# Shaping a minibinder against a nuclear transport factor 2 family protein

The target was a nuclear transport factor 2 family protein from Micrococcales, possibly a single domain of it. The site comprised an acidic loop, a helix offering hydrophobic surface, and part of a second loop.

Target sequence: MTNQSLQAWYDNYLATFNAQDLSGLEEFLAPQIYFDWGGDMEDLDGREAFFAFYRIAWQHFTERVRGTVLAADEHHIRALVENTIEVTRDWPDSPLRSYTRGEVIHLKGEMTYTLQDRKITRIA

Starting binder, 88 residues: SKQRKAAGIYSQLRKTFRKAERGELSEAGFRTGFFFFRILIKTLRQLRAAGESLDFTLEEVEEFLRKFEALQEANQPRFARERRRKRR

Structure prediction before any mutation:
């Protein structure tokens, strides 16, 4: 995959995520995906755990994720990621943190994606 | 499918439970575990009501949850110390 092809693929992944399209995400996420939060919440191990979390989370907030690829090859993408979270419903018992309707949270950081067979196997 | 969903969540919880047994699960990790236990139990009840089964049972998961609750309680002094250090 060329760098232009990888950027397009990554843009499509983010578009699918931003659309809250879990069925569409099966094209991008390997069944054994490991999502390393880098925080206190337990990592998500497996695509079904990933889907189960976000299916509930997106009932309480929206996410708009933008990513700029810094480096990429057929096995890795390193990107600068910006995420704007808008809390649309109170979620006081969220496993991440308590969320109150109306909060807007801006996150920025570097993320690394490990790829195998054109699917993500790890996000860190 | 609900069967695949339940199996995947169960796999995650088995790993989380092993971390808890080793004393390696954070306070936030227990919150994550309870979140997934609630989803799994609801899913298993739905599967049972539909006459479907898996390699593991609702009763086994309920027993895992009871043990997980006991592990959380046992770790409360550690969590209290960790909260005090983070406030500094």
């Amino acid at each position: 995959m060329t760098n232009q092809s990888l950027q397009a693929w990554y843009d499509n992944y983010l578009a699918t995520f931003n659309a809250q399209d879990l069925s569409g995400l099966e094209e991008f996420l390997a069944p054994q995906i490991y999502f390393d939060w880098g925080g206190d919440m337990e990592d998500l191990d497996g695509r079904e755990a990933f889907f189960a979390f976000y299916r509930i989370a997106w009932q309480h907030f929206t996410e708009r994720v933008r990513g700029t690829v810094l480096a990429a090859d057929e096995h890795h993408i390193r990107a600068l990621v910006e995420n704007t979270i808008e809390v649309t419903r109170d979620w006081p018992d969220s496993p991440l943190r308590s969320y109150t309707r109306g909060e807007v949270i801006h996150l920025k950081g570097e993320m690394t994606y490990t790829l195998q067979d054109r699917k993500i196997t790890r996000i860190a | 499918s609900k069967q695949r969903k339940a199996a995947g969540i169960y796999s995650q919880l088995r790993k989380t439970f092993r971390k808890a047994e080793r004393g390696e699960l954070s306070e936030a990790g227990f919150r994550t575990g309870f979140f997934f236990f609630r989803i799994l139990i609801k899913t298993l009840r739905q599967l049972r009501a539909a006459g479907e089964s898996l390699d593991f049972t609702l009763e086994e998961v309920e027993e895992f949850l009871r043990k997980f609750e006991a592990l959380q309680e046992a770790n409360q002094p550690r969590f209290a110390r960790e909260r005090r250090r983070k406030r500094r």

All structures and changes in binding described here were predicted, not measured.

At the start, the binder's first helix ran beside the target's acidic loop, D40 to G46, and the adjoining helix, E48 to I56. Its second helix also met both and reached the target's W91 and P95. Each step altered the parent, meaning the best design up to that point.

## Step 1: Q12->K

The Q12->K variant was probably a weaker binder than its parent. In helix 1, Q12 had hydrogen-bonded to the backbone of target D43 and D45. Lysine kept the D43 bond and gained a salt bridge to target E42, but lost contact with D45. The added charge apparently could not replace the fit of glutamine's amide, and Q12 stayed.

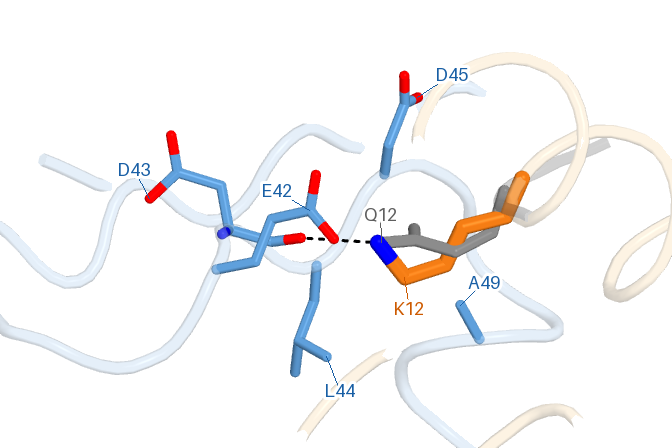
Q12->K near target E42, D43, D45 and A49, with the old side chain gray, the new one orange and target residues blue. Throughout, dashed lines are the polar contacts of just the one model drawn; a bond that most other predictions lack is treated as absent in the text.

## Step 2: F35->K

Changing F35->K greatly loosened the binder's predicted hold. From helix 2, F35 had nestled against target F53, I56, W91 and P95. With lysine, the binder could not be placed reliably. A charged, flexible chain is presumably a poor substitute for a ring among such hydrophobic neighbors, and the change was dropped.

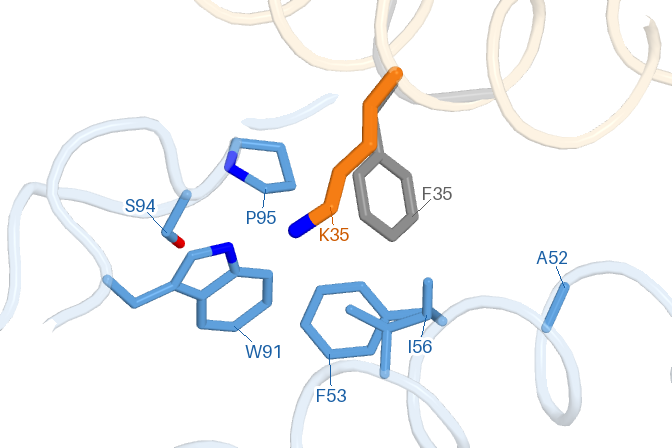
F35->K laid onto the parent's pose, near target F53, I56, W91 and P95.

## Step 3: R4->V + S26->P

R4->V + S26->P made the binder less potent in the prediction. Valine, in helix 1, still rested on target E48 and removed a positive charge near target R47. Proline, in the following loop, lost serine's hydrogen bond to the backbone of target D40. Elsewhere, binder T16 gained a hydrogen bond to target E42, while binder I39 slipped off target I56. Neither change could be blamed individually, and both were discarded.

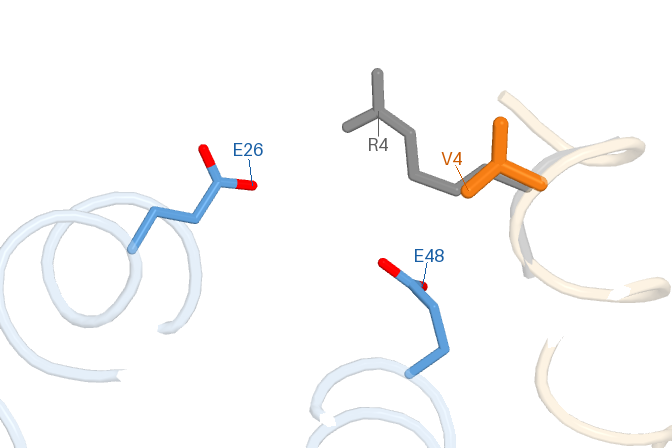
R4->V near target E26 and E48.

## Step 4: F36->Y

F36->Y severely compromised predicted affinity. F36, in helix 2, had lain against target L44 and A49, and the variant had no dependable binding geometry. Tyrosine adds only a hydroxyl, so this nonpolar spot may have offered it neither room nor a hydrogen-bond partner. Phenylalanine was retained.

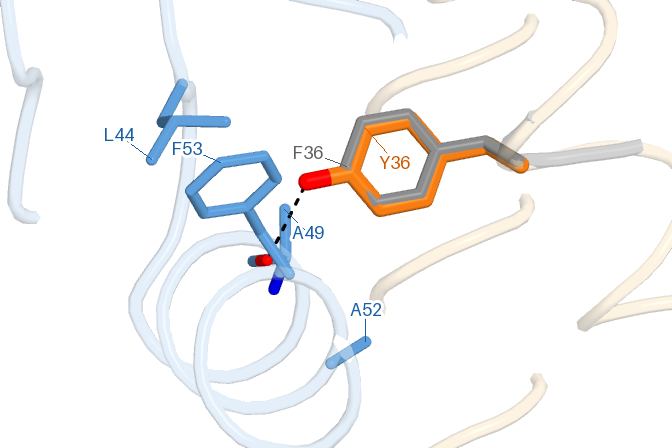
F36->Y beside target L44, A49, A52 and F53.

## Step 5: G8->N

With G8->N, the modelled binder fell far short of its parent, and its placement became uncertain. G8, in helix 1, had only grazed target E48. That contact hardly explains the loss, but glycine may have allowed a close approach that a larger residue obstructed. G8 stayed.

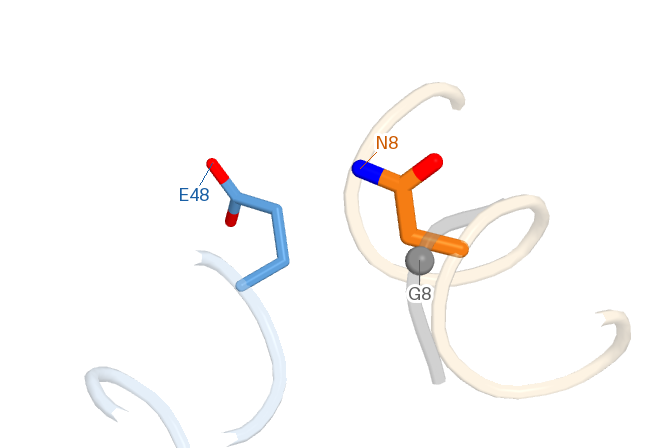
G8->N beside target E48.

## Step 6: F36->M

With F36->M, the binder was expected to bind much less tightly, and no trustworthy complex emerged. Methionine is hydrophobic but lacks the flat, rigid ring that had covered target L44 and A49. Together with the tyrosine result, this suggested a need for both shape and nonpolar character. The parent stood.

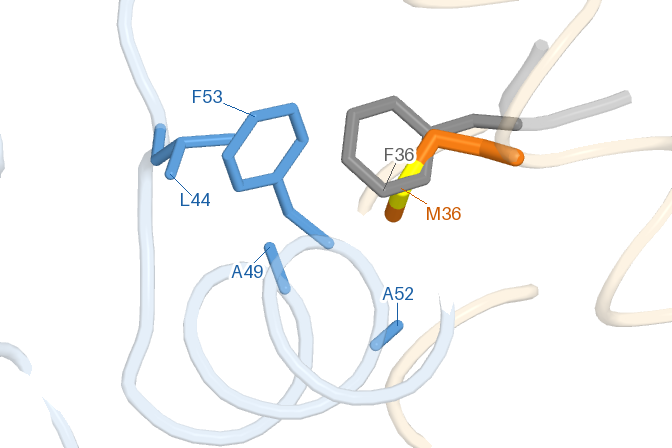
F36->M beside target L44, A49, A52 and F53.

## Step 7: K15->R + T16->Y

The K15->R + T16->Y variant was probably a far weaker binder. In helix 1, K15 had formed a salt bridge with target D45, while T16 just brushed target E42. Arginine preserves the charge, but both replacements add bulk and might have crowded the acidic loop. With no reliable pose and no single variants, the cause remained open, and neither was kept.

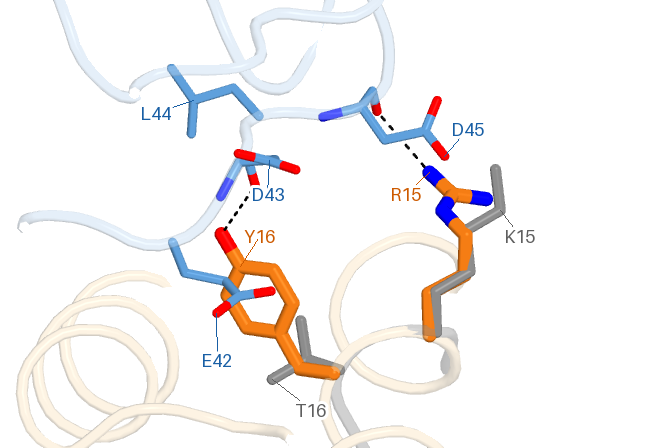
K15->R + T16->Y along target E42, D43, L44 and D45.

## Step 8: S11->R

Changing S11->R tightened the predicted hold. Serine had made no consistent contact from helix 1, whereas arginine reached target D45 and formed a salt bridge. The gain plausibly came from adding a complementary charge at an unused position, without sacrificing Q12 or K15. This variant became the parent.

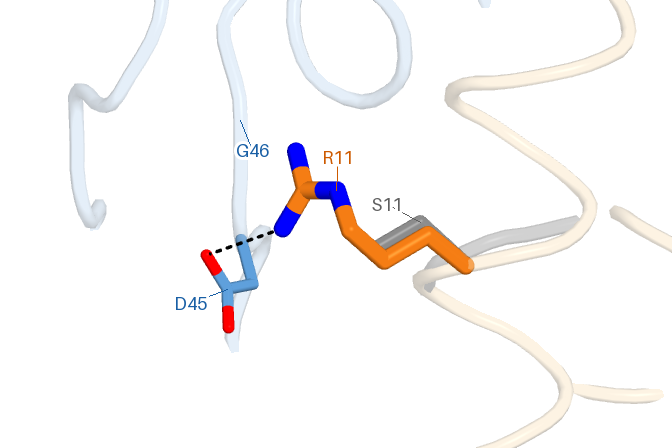
S11->R near target D45 and G46.

## Step 9: R4->I + F36->G

R4->I + F36->G left the binder far less potent in the model, with no credible docking position. In the parent, R4 leaned on target E48, and F36 on target L44, A49 and A52. Glycine removes the whole ring and tends to destabilize helices. Earlier results made position 36 the likelier cause, though the two changes were not separated. Both were dropped.

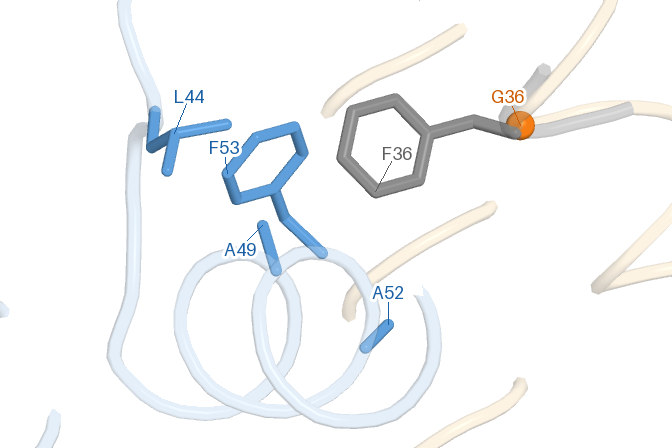
F36->G laid onto the parent's pose, near target L44, A49, A52 and F53.

## Step 10: T16->I

T16->I boosted predicted affinity. Threonine had scarcely met target E42, but isoleucine settled against it, as did binder L25 from the loop after helix 1. Glutamate has a nonpolar stretch beneath its charged tip, and covering that stretch may explain the benefit. I16 joined R11 in the new parent.

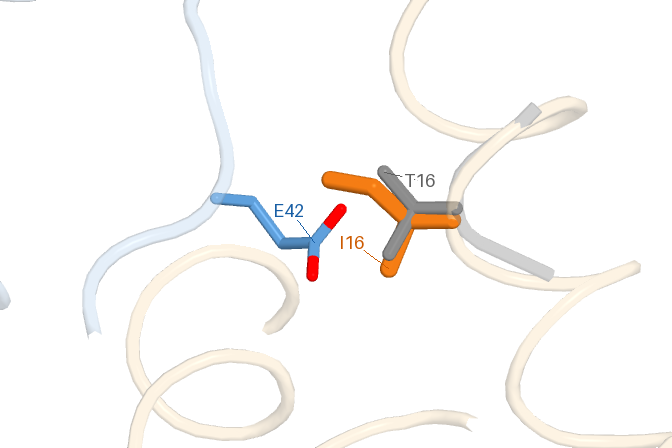
T16->I against target E42.

## Step 11: R38->I

With R38->I, the binder greatly underperformed its parent in the prediction. R38, in helix 2, had formed a salt bridge with target D93 in the second loop. Isoleucine cannot supply that charge, which probably contributed to the loss of a well-defined complex. Arginine remained.

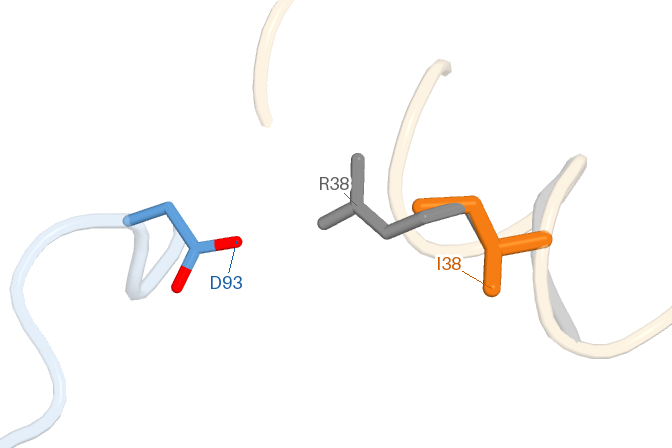
R38->I laid onto the parent's pose, near target D93.

## Step 12: F35->Y

With F35->Y, the binder was expected to bind far less tightly, and its pose was unreliable. Tyrosine preserved the ring that had contacted target F53, I56, W91 and P95, but added a polar tip. As with lysine, the pocket seemed to reject a longer side chain ending in a polar group. F35 was kept.

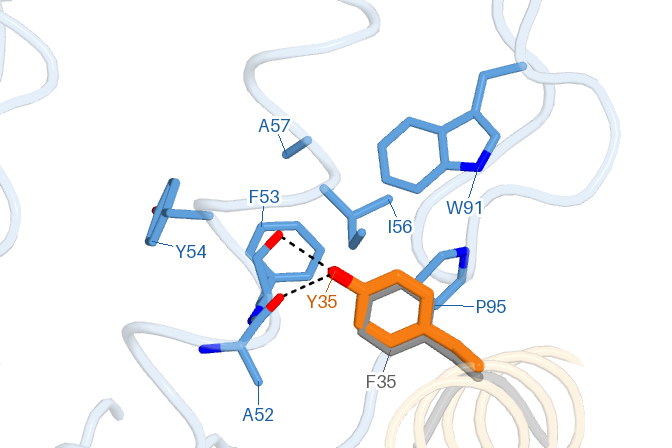
F35->Y among target F53, Y54, I56, A57, W91 and P95.

## Step 13: K5->S + I9->V

The K5->S + I9->V variant was probably a stronger binder than its parent. In helix 1, serine removed a positive charge close to target R55, and valine only brushed target A52 where isoleucine had pressed against it. Binder I39 gained contact with target I56, while binder S26 lost its hydrogen bond to target D40. Less repulsion or a better seating of the helices could explain the gain, but neither change was tested alone. Both were carried forward.

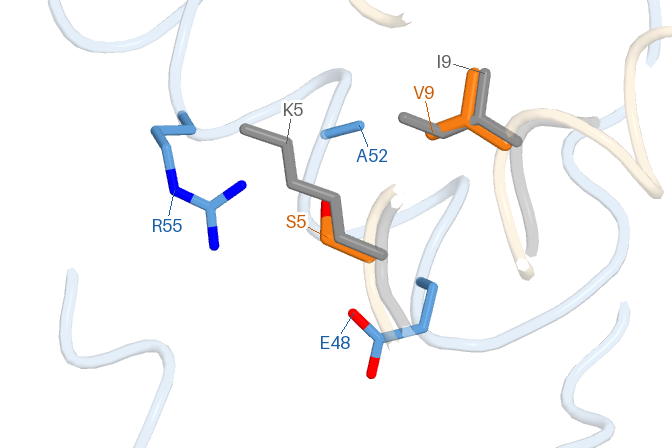
K5->S + I9->V facing target E48, A52 and R55.

## Step 14: R18->K + I39->V

Changing R18->K + I39->V left the predicted hold about the same. Position 18, in helix 1, had no consistent target contact with either side chain. In helix 2, valine made lighter contact with target A52 and I56 than isoleucine had. That edge of the hydrophobic patch seemed to tolerate trimming, but the parent was retained.

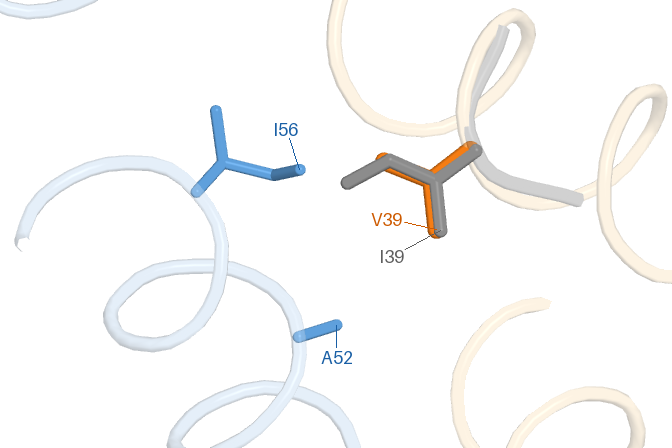
I39->V near target A52 and I56.

## Step 15: R31->L

R31->L lowered the binder's predicted potency. At this helix 2 position, both arginine and leucine only skimmed target P95, so the contacts did not explain the result. Losing a positive charge near an acidic target was one possibility. R31 stayed.

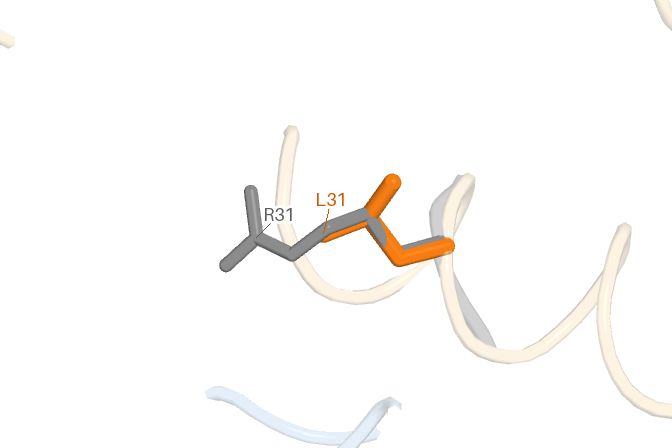
R31->L, with no target residue close enough to be drawn.

## Step 16: Q12->N + L25->H

Q12->N + L25->H sharply reduced predicted affinity. The shorter asparagine still touched target A49 but lost both backbone hydrogen bonds, to target D43 and D45. Binder R11 also lost its salt bridge to D45, while histidine maintained leucine's contact with target E42. This pointed toward glutamine's reach being important, although histidine may have contributed. Neither change was adopted.

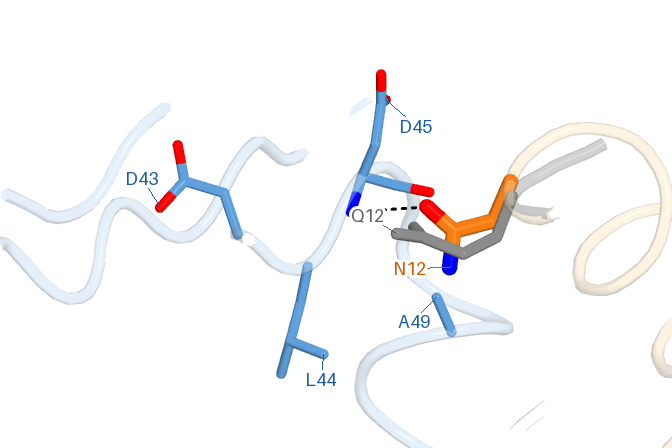
Q12->N beside target D43, L44, D45 and A49.

## Step 17: R38->L

With R38->L, the modelled binder underperformed its parent. The salt bridge to target D93 vanished, and leucine made no lasting contact in its place. Both replacements at position 38 thus supported a role for the charge, though the contacts did not explain why isoleucine cost more. The parent stood.

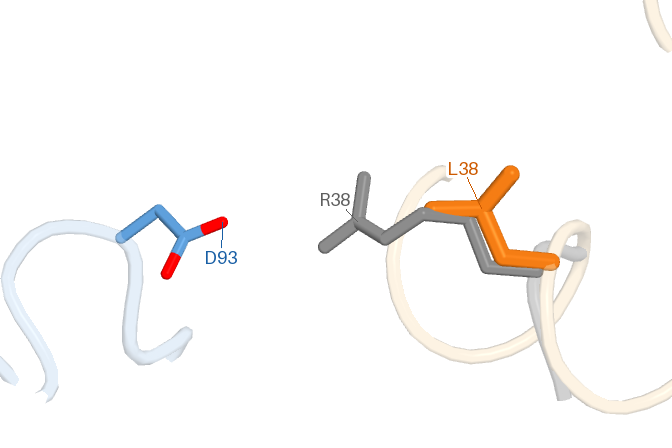
R38->L near target D93.

## The final design

The best design came from step 13 and carried K5->S + I9->V + S11->R + T16->I. It was predicted to bind far better than the starting design, with a confidently modelled interface.

Final sequence: SKQRSAAGVYRQLRKIFRKAERGELSEAGFRTGFFFFRILIKTLRQLRAAGESLDFTLEEVEEFLRKFEALQEANQPRFARERRRKRR

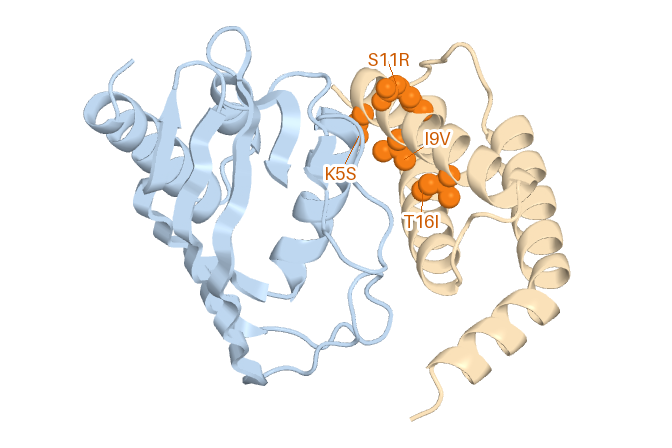
The final complex, with the target pale blue, the binder pale orange and side chains that differ from the start as orange spheres.

## What this target wants

The predictions favored a hydrophobic center on binder helix 2: F35 against target F53, I56, W91 and P95, and F36 against target L44 and A49. Both positions preferred phenylalanine to everything tried, even tyrosine. Beside them, binder R38 supplied a positive partner for target D93, and position 39 seemed to accept isoleucine or valine.

Along the target's acidic loop, the models favored binder Q12 for backbone hydrogen bonds, with R11 and K15 pairing with target D45. Target E42 was met by charge from binder K19, nonpolar contact from I16 and L25, and a backbone hydrogen bond from T32. Facing the target's helix, small residues did well: glycine at binder position 8, and serine and valine together at 5 and 9.

The predictions argued against replacing either phenylalanine, enlarging G8, altering Q12, or exchanging R31 or R38 for hydrophobic residues.